# Fitting a minibinder to an Acidianus DUF2073 protein

On the DUF2073 domain-containing protein from Acidianus, a loop, a helix and a neighboring strand form a surface of hydrophobic side chains bordered by positive charges. An 89-residue minibinder covers it with its first two helices.

Target: MKEEIFLARDKCDLKTKMRECELIDLDKIYGLQETKHADLLLNCGELVIIIEETSTMRSADVTQIISTIDNLMKDKEKYGIRTDPKKYIGIVHSNSRVDSIGIKFLHSKTKGKMILNIANCCDDLPKKIRKYFSK

Starting binder: NILDELVDEAHNLAKQFEEVLRELKDEDANEWFDVNSHKMATLGVDIGQSEDPEERQEFIDEARELFERFRRVLKIVRRMLRRKRRRRQ

Modelled complex:
Amino acid sequence: MKEEIFLARDKCDLKTKMRECELIDLDKIYGLQETKHADLLLNCGELVIIIEETSTMRSADVTQIISTIDNLMKDKEKYGIRTDPKKYIGIVHSNSRVDSIGIKFLHSKTKGKMILNIANCCDDLPKKIRKYFSK
Amino acid sequence: NILDELVDEAHNLAKQFEEVLRELKDEDANEWFDVNSHKMATLGVDIGQSEDPEERQEFIDEARELFERFRRVLKIVRRMLRRKRRRRQ
């Protein structure tokens, strides 16, 4: 049952496509807590990627990613992070639309070490992640 | 402050489209908006993150072309909504 739930969350097969990184289901870290958090953590060493899987991208999805990154920055060991990452990338993986408020949030909330982006399909997601590896 | 202006325009166009789609239950119109609202958001991110002025200008030009397409399609879906309203009476 746990493996079936995890596989449903990694619907793009990031575990295989990004094998140089460690993919973590954030439900395993948060458990039954009511704390809002994103779905997936991809630990690539100098880059940490937080992914929210949704159909319609809304401002709440952006807020949830930001909260997860903020919590991670305050307690890296809880998430299995032993380094000091250069960048934290939040990606909303949306297979549908971006609502009008979400458009404003995505642009206005990118700052500092935190960079926000979106992806529209399973081919797009690893391609966008890999753009941040260069330089 | 070109990026803020582009983001405001994208927001306003998306909002107008959403208002039509709430009543218009057309499958093709909803699919068009799904694809193109995503393109609009992606261009905003690309413009904001681009360091090369020529690349950034290409993204800006793409955004303006998409806004024109949004305006044209918005006219079409508003006409579809008016026809739907007439059929209900």

Every structure and every effect on binding described here is a model's prediction, with nothing measured. Each design applies swaps to the incumbent, the best binder so far. Swapped residues belong to the binder, and the partners they touch belong to the target.

## The target's loop and helix

Problem: H11 and H38 hydrogen-bond to the backbones of target S100 and S94, respectively, and N30 bonds to R97. What do H11Y, N30D and H38L do?

Solution: Computed binding goes down. The model cannot place this design reliably, though leucine's inability to keep the S94 bond may contribute.

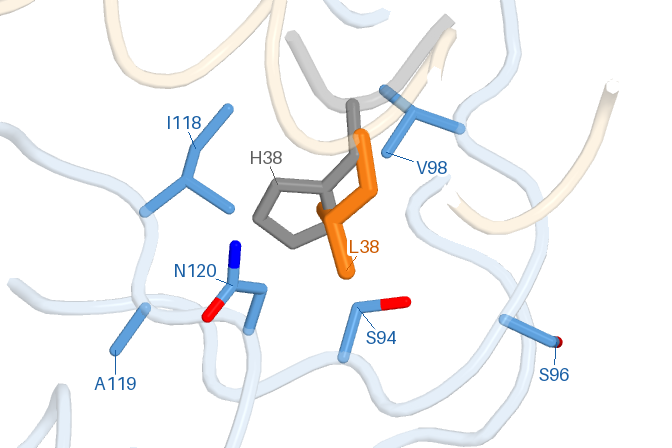
H38L near target S94, V98 and I118, with the old side chain gray, the new one orange and target residues blue. In every panel, a dashed line is a polar contact in that particular model; the text follows the consensus of the predictions, so the two can differ.

Problem: V7 rests against K104 and H107, and D34 forms a salt bridge with R97. What if V7S and D34E accompany N30D and H38F?

Solution: The design ranks far worse, and its placement is uncertain. Serine offers less hydrophobic surface and phenylalanine lacks histidine's polar atoms, so several losses are plausible.

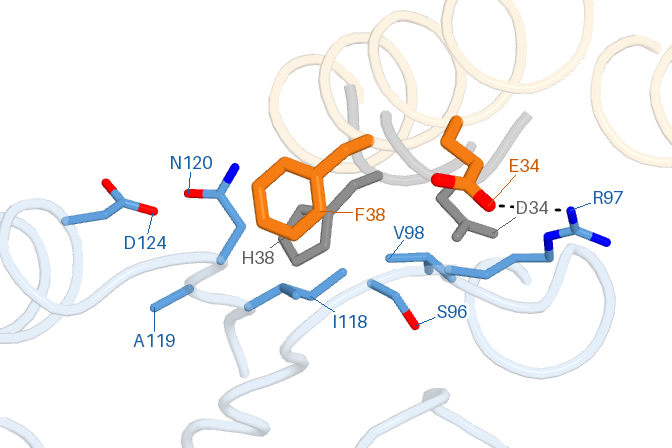
H38F and D34E near target S96, R97, V98 and I118.

Problem: L3 and V7 touch H107, E18 hydrogen-bonds to S100, and T42 grazes I118 and K128. How do L3A, V7I, E18D and T42V fare?

Solution: They are predicted to weaken binding greatly. No reliable structure emerges, but the shorter aspartate might fail to reach S100.

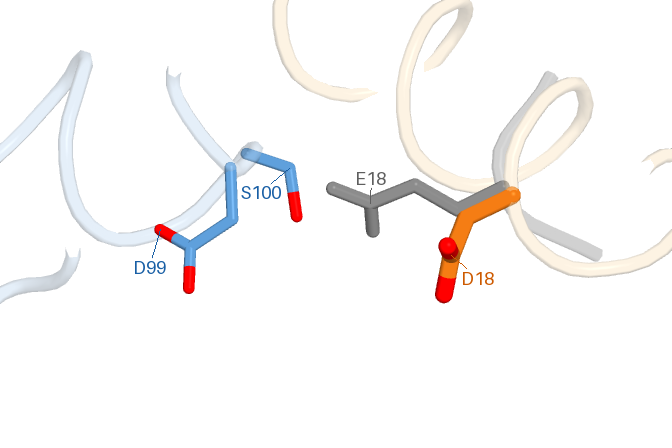
E18D overlaid on the incumbent's pose, beside target D99 and S100.

Problem: E18 holds S100, D34 holds S96 and R97, and L21 brushes R97. What follows from E18A, L21V and D34S?

Solution: By the model, this design is less likely to bind. Its contacts are unresolved, though removing both acidic groups could loosen the polar attachments.

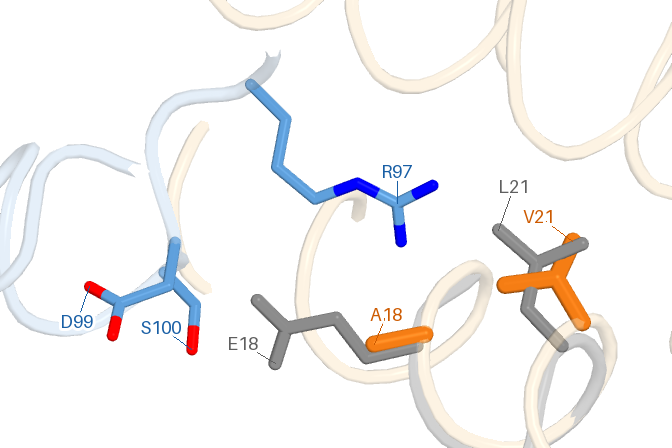
E18A and L21V overlaid on the incumbent's pose, near target R97, D99 and S100.

Problem: S37 bonds to V98's backbone and A41 lies against V98, while L3 meets H107 and D34 meets R97. What about L3E, D34Y, S37D and A41I?

Solution: Computed binding falls steeply, without a dependable pose. Losing the charge opposite R97 is one possible cause.

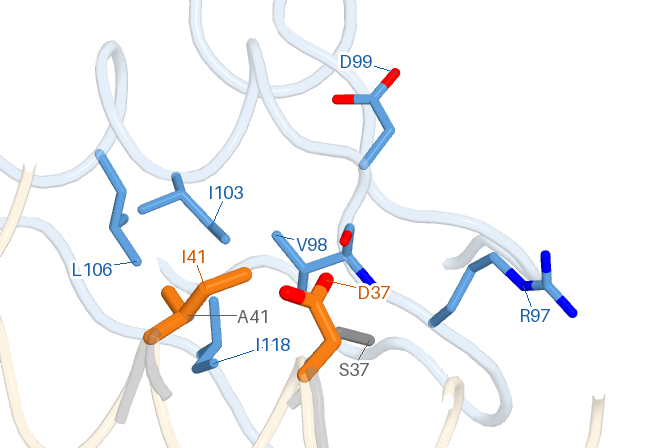
A41I and S37D overlaid on the incumbent's pose, near target V98, I103 and L106.

## The strand and the middle of the interface

Problem: Q49 hydrogen-bonds to Y132 and the backbone of strand residue L116, D4 bonds to H107, and L21 skims R97. What do D4E, L21Q and Q49L bring?

Solution: They are expected to reduce affinity sharply. Leucine cannot make glutamine's side-chain bonds, but the geometry is uncertain and no swap is isolated.

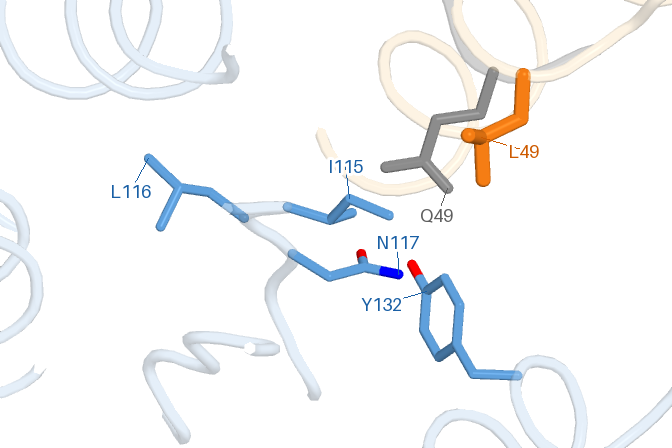
Q49L overlaid on the incumbent's pose, near target L116, N117 and Y132.

Problem: E18, H38 and A41 meet S100, S94 and V98, respectively. How does the binder respond to E18P, H38L and A41D?

Solution: It ranks far worse and cannot be placed with confidence. Proline may distort the first helix, and aspartate probably suits hydrophobic V98 poorly.

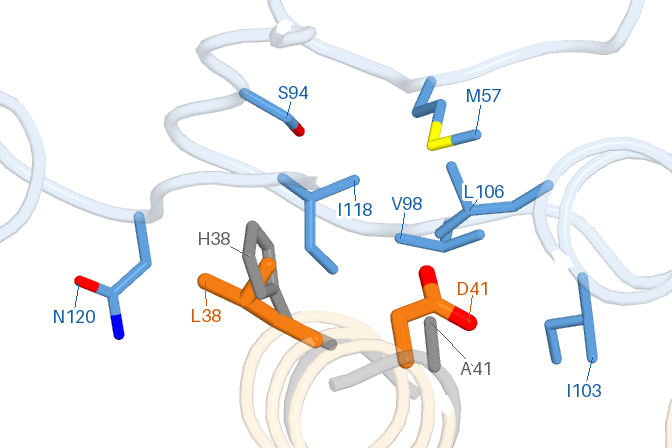
H38L and A41D overlaid on the incumbent's pose, near target S94, V98 and I118.

Problem: H11 touches S100 and K104, N30 bonds to R97, T42 grazes K128, and the binder's loop residue K25 has no steady partner. What happens with H11Y, K25D, N30D and T42N?

Solution: Computed binding is about unchanged, so the incumbent stays. Y11 adds contact with I101 but loses the S100 bond, D30 forms a salt bridge with R97, and N42 bonds to K128. Since H11Y and N30D are tolerated here, H38L becomes the likeliest culprit in the first design.

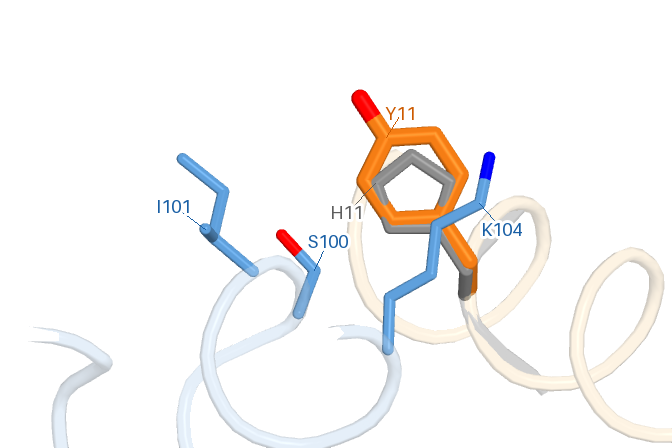
H11Y beside target S100, I101 and K104.

Problem: L3 leans on H107, F33 on R97 and A41 on V98. Where do L3I, F33M and A41G lead?

Solution: The model finds the design much less likely to bind and offers no trustworthy pose. Glycine may cost both packing and helix stability, though the other swaps could matter too.

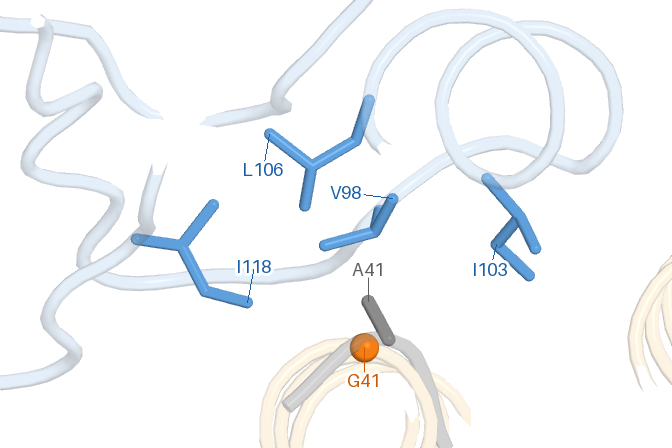
A41G overlaid on the incumbent's pose, near target V98, I103, L106 and I118.

## The binder's helices and their flanks

Problem: D46, on the second helix, has no steady target contact. What does D46E alone do?

Solution: It is predicted to strengthen binding, and this design becomes the incumbent. E46 also lacks a steady partner here, and binder L3 loses its contact with H107, so the contacts do not explain the gain.

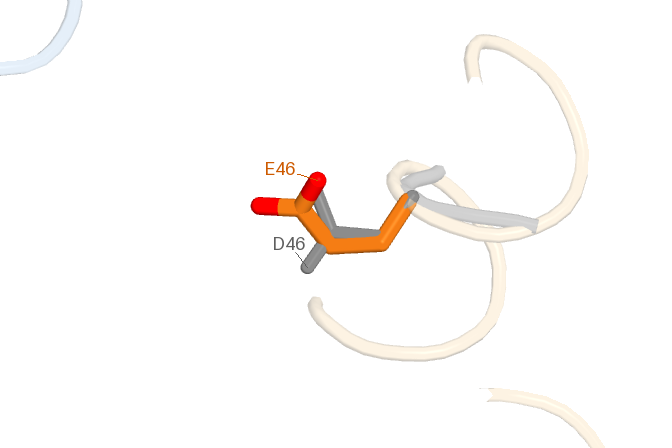
D46E, with no target residue close enough to draw.

Problem: H11 lies against S100 and K104, G44 just reaches H107, and R22 has no lasting contact. What comes of H11F, R22E and G44L?

Solution: Computed binding goes up, and all three swaps carry forward. F11 adds I101 to its partners, L44 brushes I103, and binder Q49 settles against Y132. Extra hydrophobic contact may help, although tyrosine also reaches I101 in the earlier design that shows no net gain.

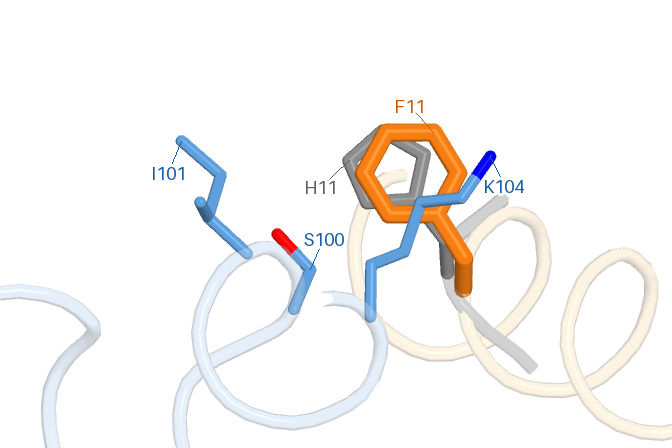
H11F beside target S100, I101 and K104.

Problem: P53, on the third helix, makes no consistent target contact. Does P53E matter?

Solution: The design ranks about the same and is set aside. E53 finds no partner either, which probably explains the indifference.

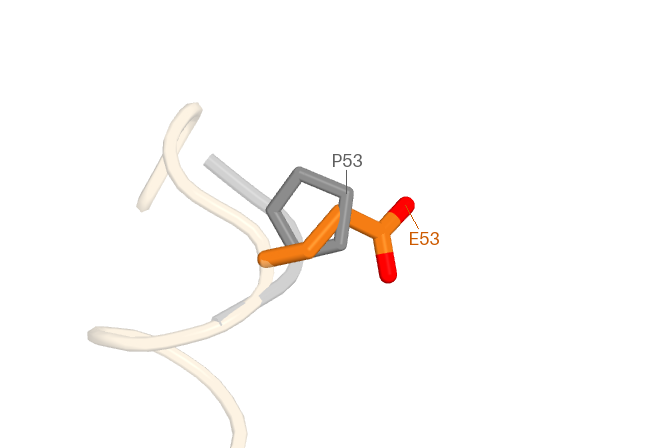
P53E, with no target residue near enough to show.

Problem: D8 forms a salt bridge with K104, while S37 and H38 bond to the backbones of V98 and S94. What about D8Y, S37E and H38L?

Solution: These swaps are expected to reduce affinity greatly. The pose is uncertain, but each threatens a polar contact, and every design containing H38L has ranked lower.

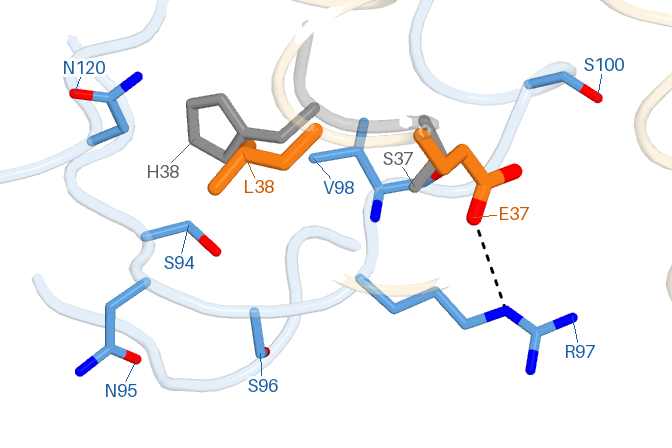
H38L and S37E near target S94, R97 and V98.

Problem: K25 in a loop, N36 on the second helix, and F67 and V73 on the third all lack steady partners. How do K25P, N36D, F67H and V73N fare?

Solution: The design ranks better and becomes the incumbent. None of the new residues engages the target steadily, but binder S37 now nestles against V98. An indirect effect on the binder's shape is possible.

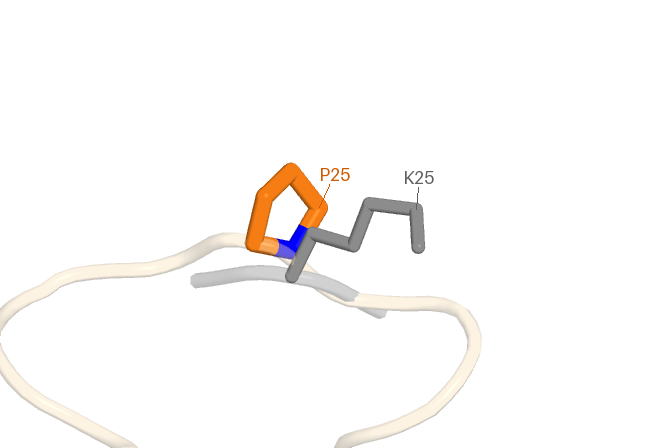
K25P, with no target residue within drawing range.

## The hydrophobic patch and its charged rim

Problem: A41 touches V98 and I118, whereas Q16, E31 and M80 have no regular partners. What do Q16G, E31A, A41M and M80K do?

Solution: They are expected to enhance affinity, and all are kept. M41 reaches I103 and L106 as well as V98 and I118. Binder D4 gains a salt bridge with K111 and A10 meets I103, while F11, H38 and V45 lose contact with I101, V98 and L106, respectively. Flexible methionine plausibly fills the hydrophobic patch better, although it is never tested alone.

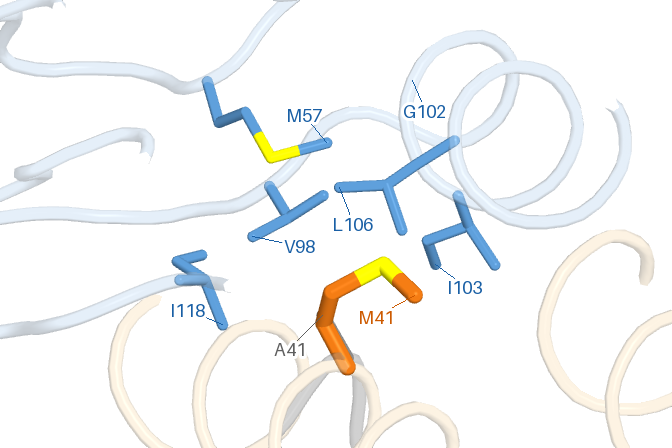
A41M among target V98, I103, L106 and I118.

Problem: V7 rests on K104 and H107, K15 skims S100, and L44 skims I103. What follows from V7E, K15R and L44H?

Solution: Computed binding drops sharply. E7 only grazes its neighbors, R15 still skims S100, H44 has no steady partner, and D4's bridge to K111 disappears. Polar replacements at positions 7 and 44 probably loosen the fit against the target helix.

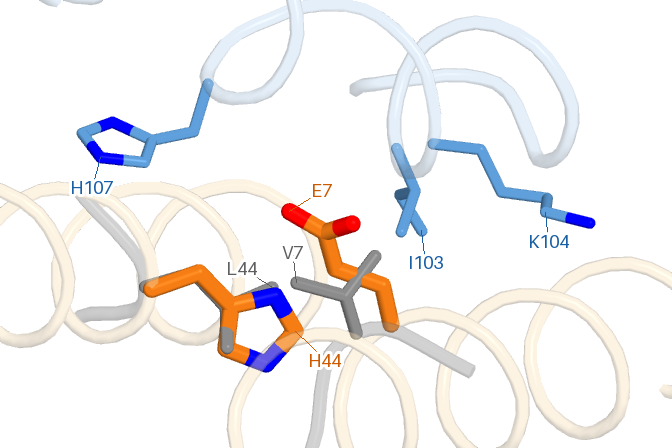
V7E and L44H near target I103, K104 and H107.

Problem: L3 touches H107, Q49 bonds to L116 and Y132, and N1 and N12 lack stable contacts. What happens with N1S, L3M, N12E and Q49E?

Solution: By the model, binding is far less likely. M3 keeps H107. E49 keeps Y132 and gains a salt bridge with K131 but loses the L116 backbone bond, perhaps because glutamate cannot donate a hydrogen bond. Binder D4 also loses its bonds to H107 and K111, which may add to the cost.

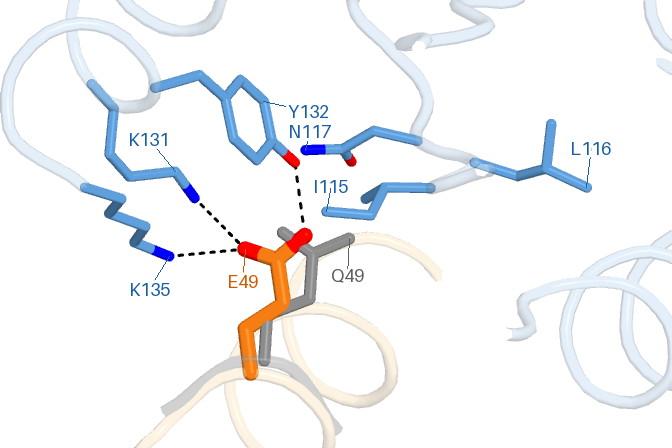
Q49E near target L116, K131 and Y132.

Problem: D4 hydrogen-bonds to H107 and pairs with K111. What does D4E do by itself?

Solution: It is predicted to weaken binding greatly. E4 keeps the H107 bond but loses the salt bridge, suggesting that the extra carbon misplaces the charge. This swap may also contribute to the earlier decline alongside L21Q and Q49L.

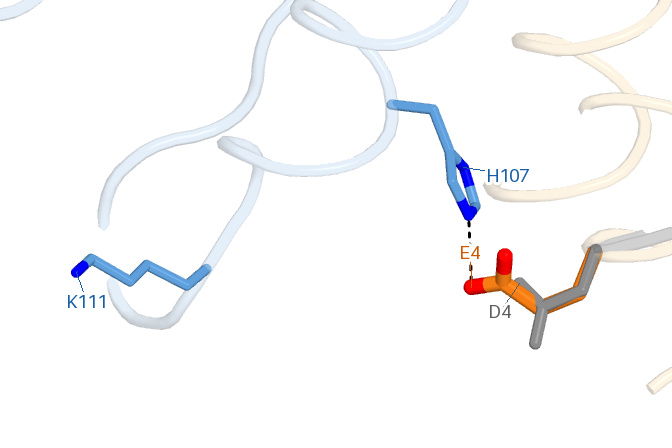
D4E beside target H107 and K111.

## The whole interface

The best design carries H11F, Q16G, R22E, K25P, E31A, N36D, A41M, G44L, D46E, F67H, V73N and M80K. It ranks far better than the start, and its interface is confidently predicted. In this complex, E46 does form a salt bridge with target K131.

Final binder: NILDELVDEAFNLAKGFEEVLEELPDEDANAWFDVDSHKMMTLLVEIGQSEDPEERQEFIDEARELHERFRRNLKIVRRKLRRKRRRRQ

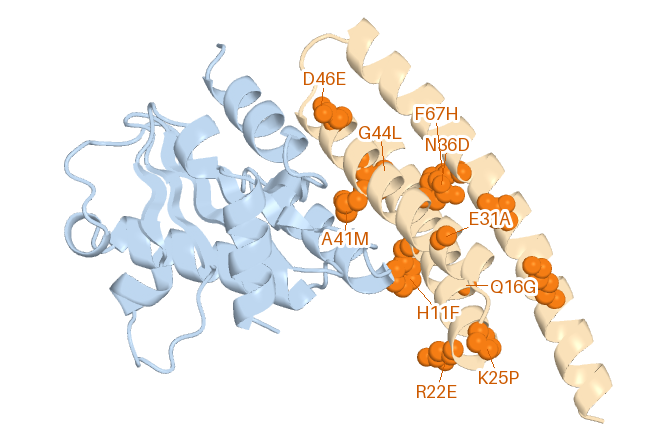
The final complex, with the target pale blue, the binder pale orange and side chains that differ from the start as orange spheres.

The predictions favor a nonpolar center: methionine at binder position 41 against target V98, I103, L106 and I118, valine at 7 against K104 and H107, and an aromatic ring at 11 against S100 and K104.

Around that center, they favor well-placed acids: D4 for target H107 and K111, D8 for K104, E18 for S100, D34 for R97 and E46 for K131. They also favor S37, H38 and Q49, which hydrogen-bond to the target's backbone.

Designs that replace those backbone partners, put polar residues at 7, or put glycine, aspartate or isoleucine at 41 all rank lower, though always with other swaps present. The clearest lesson comes from single swaps and concerns length: extending aspartate to glutamate raises computed binding at position 46 and sharply lowers it at position 4.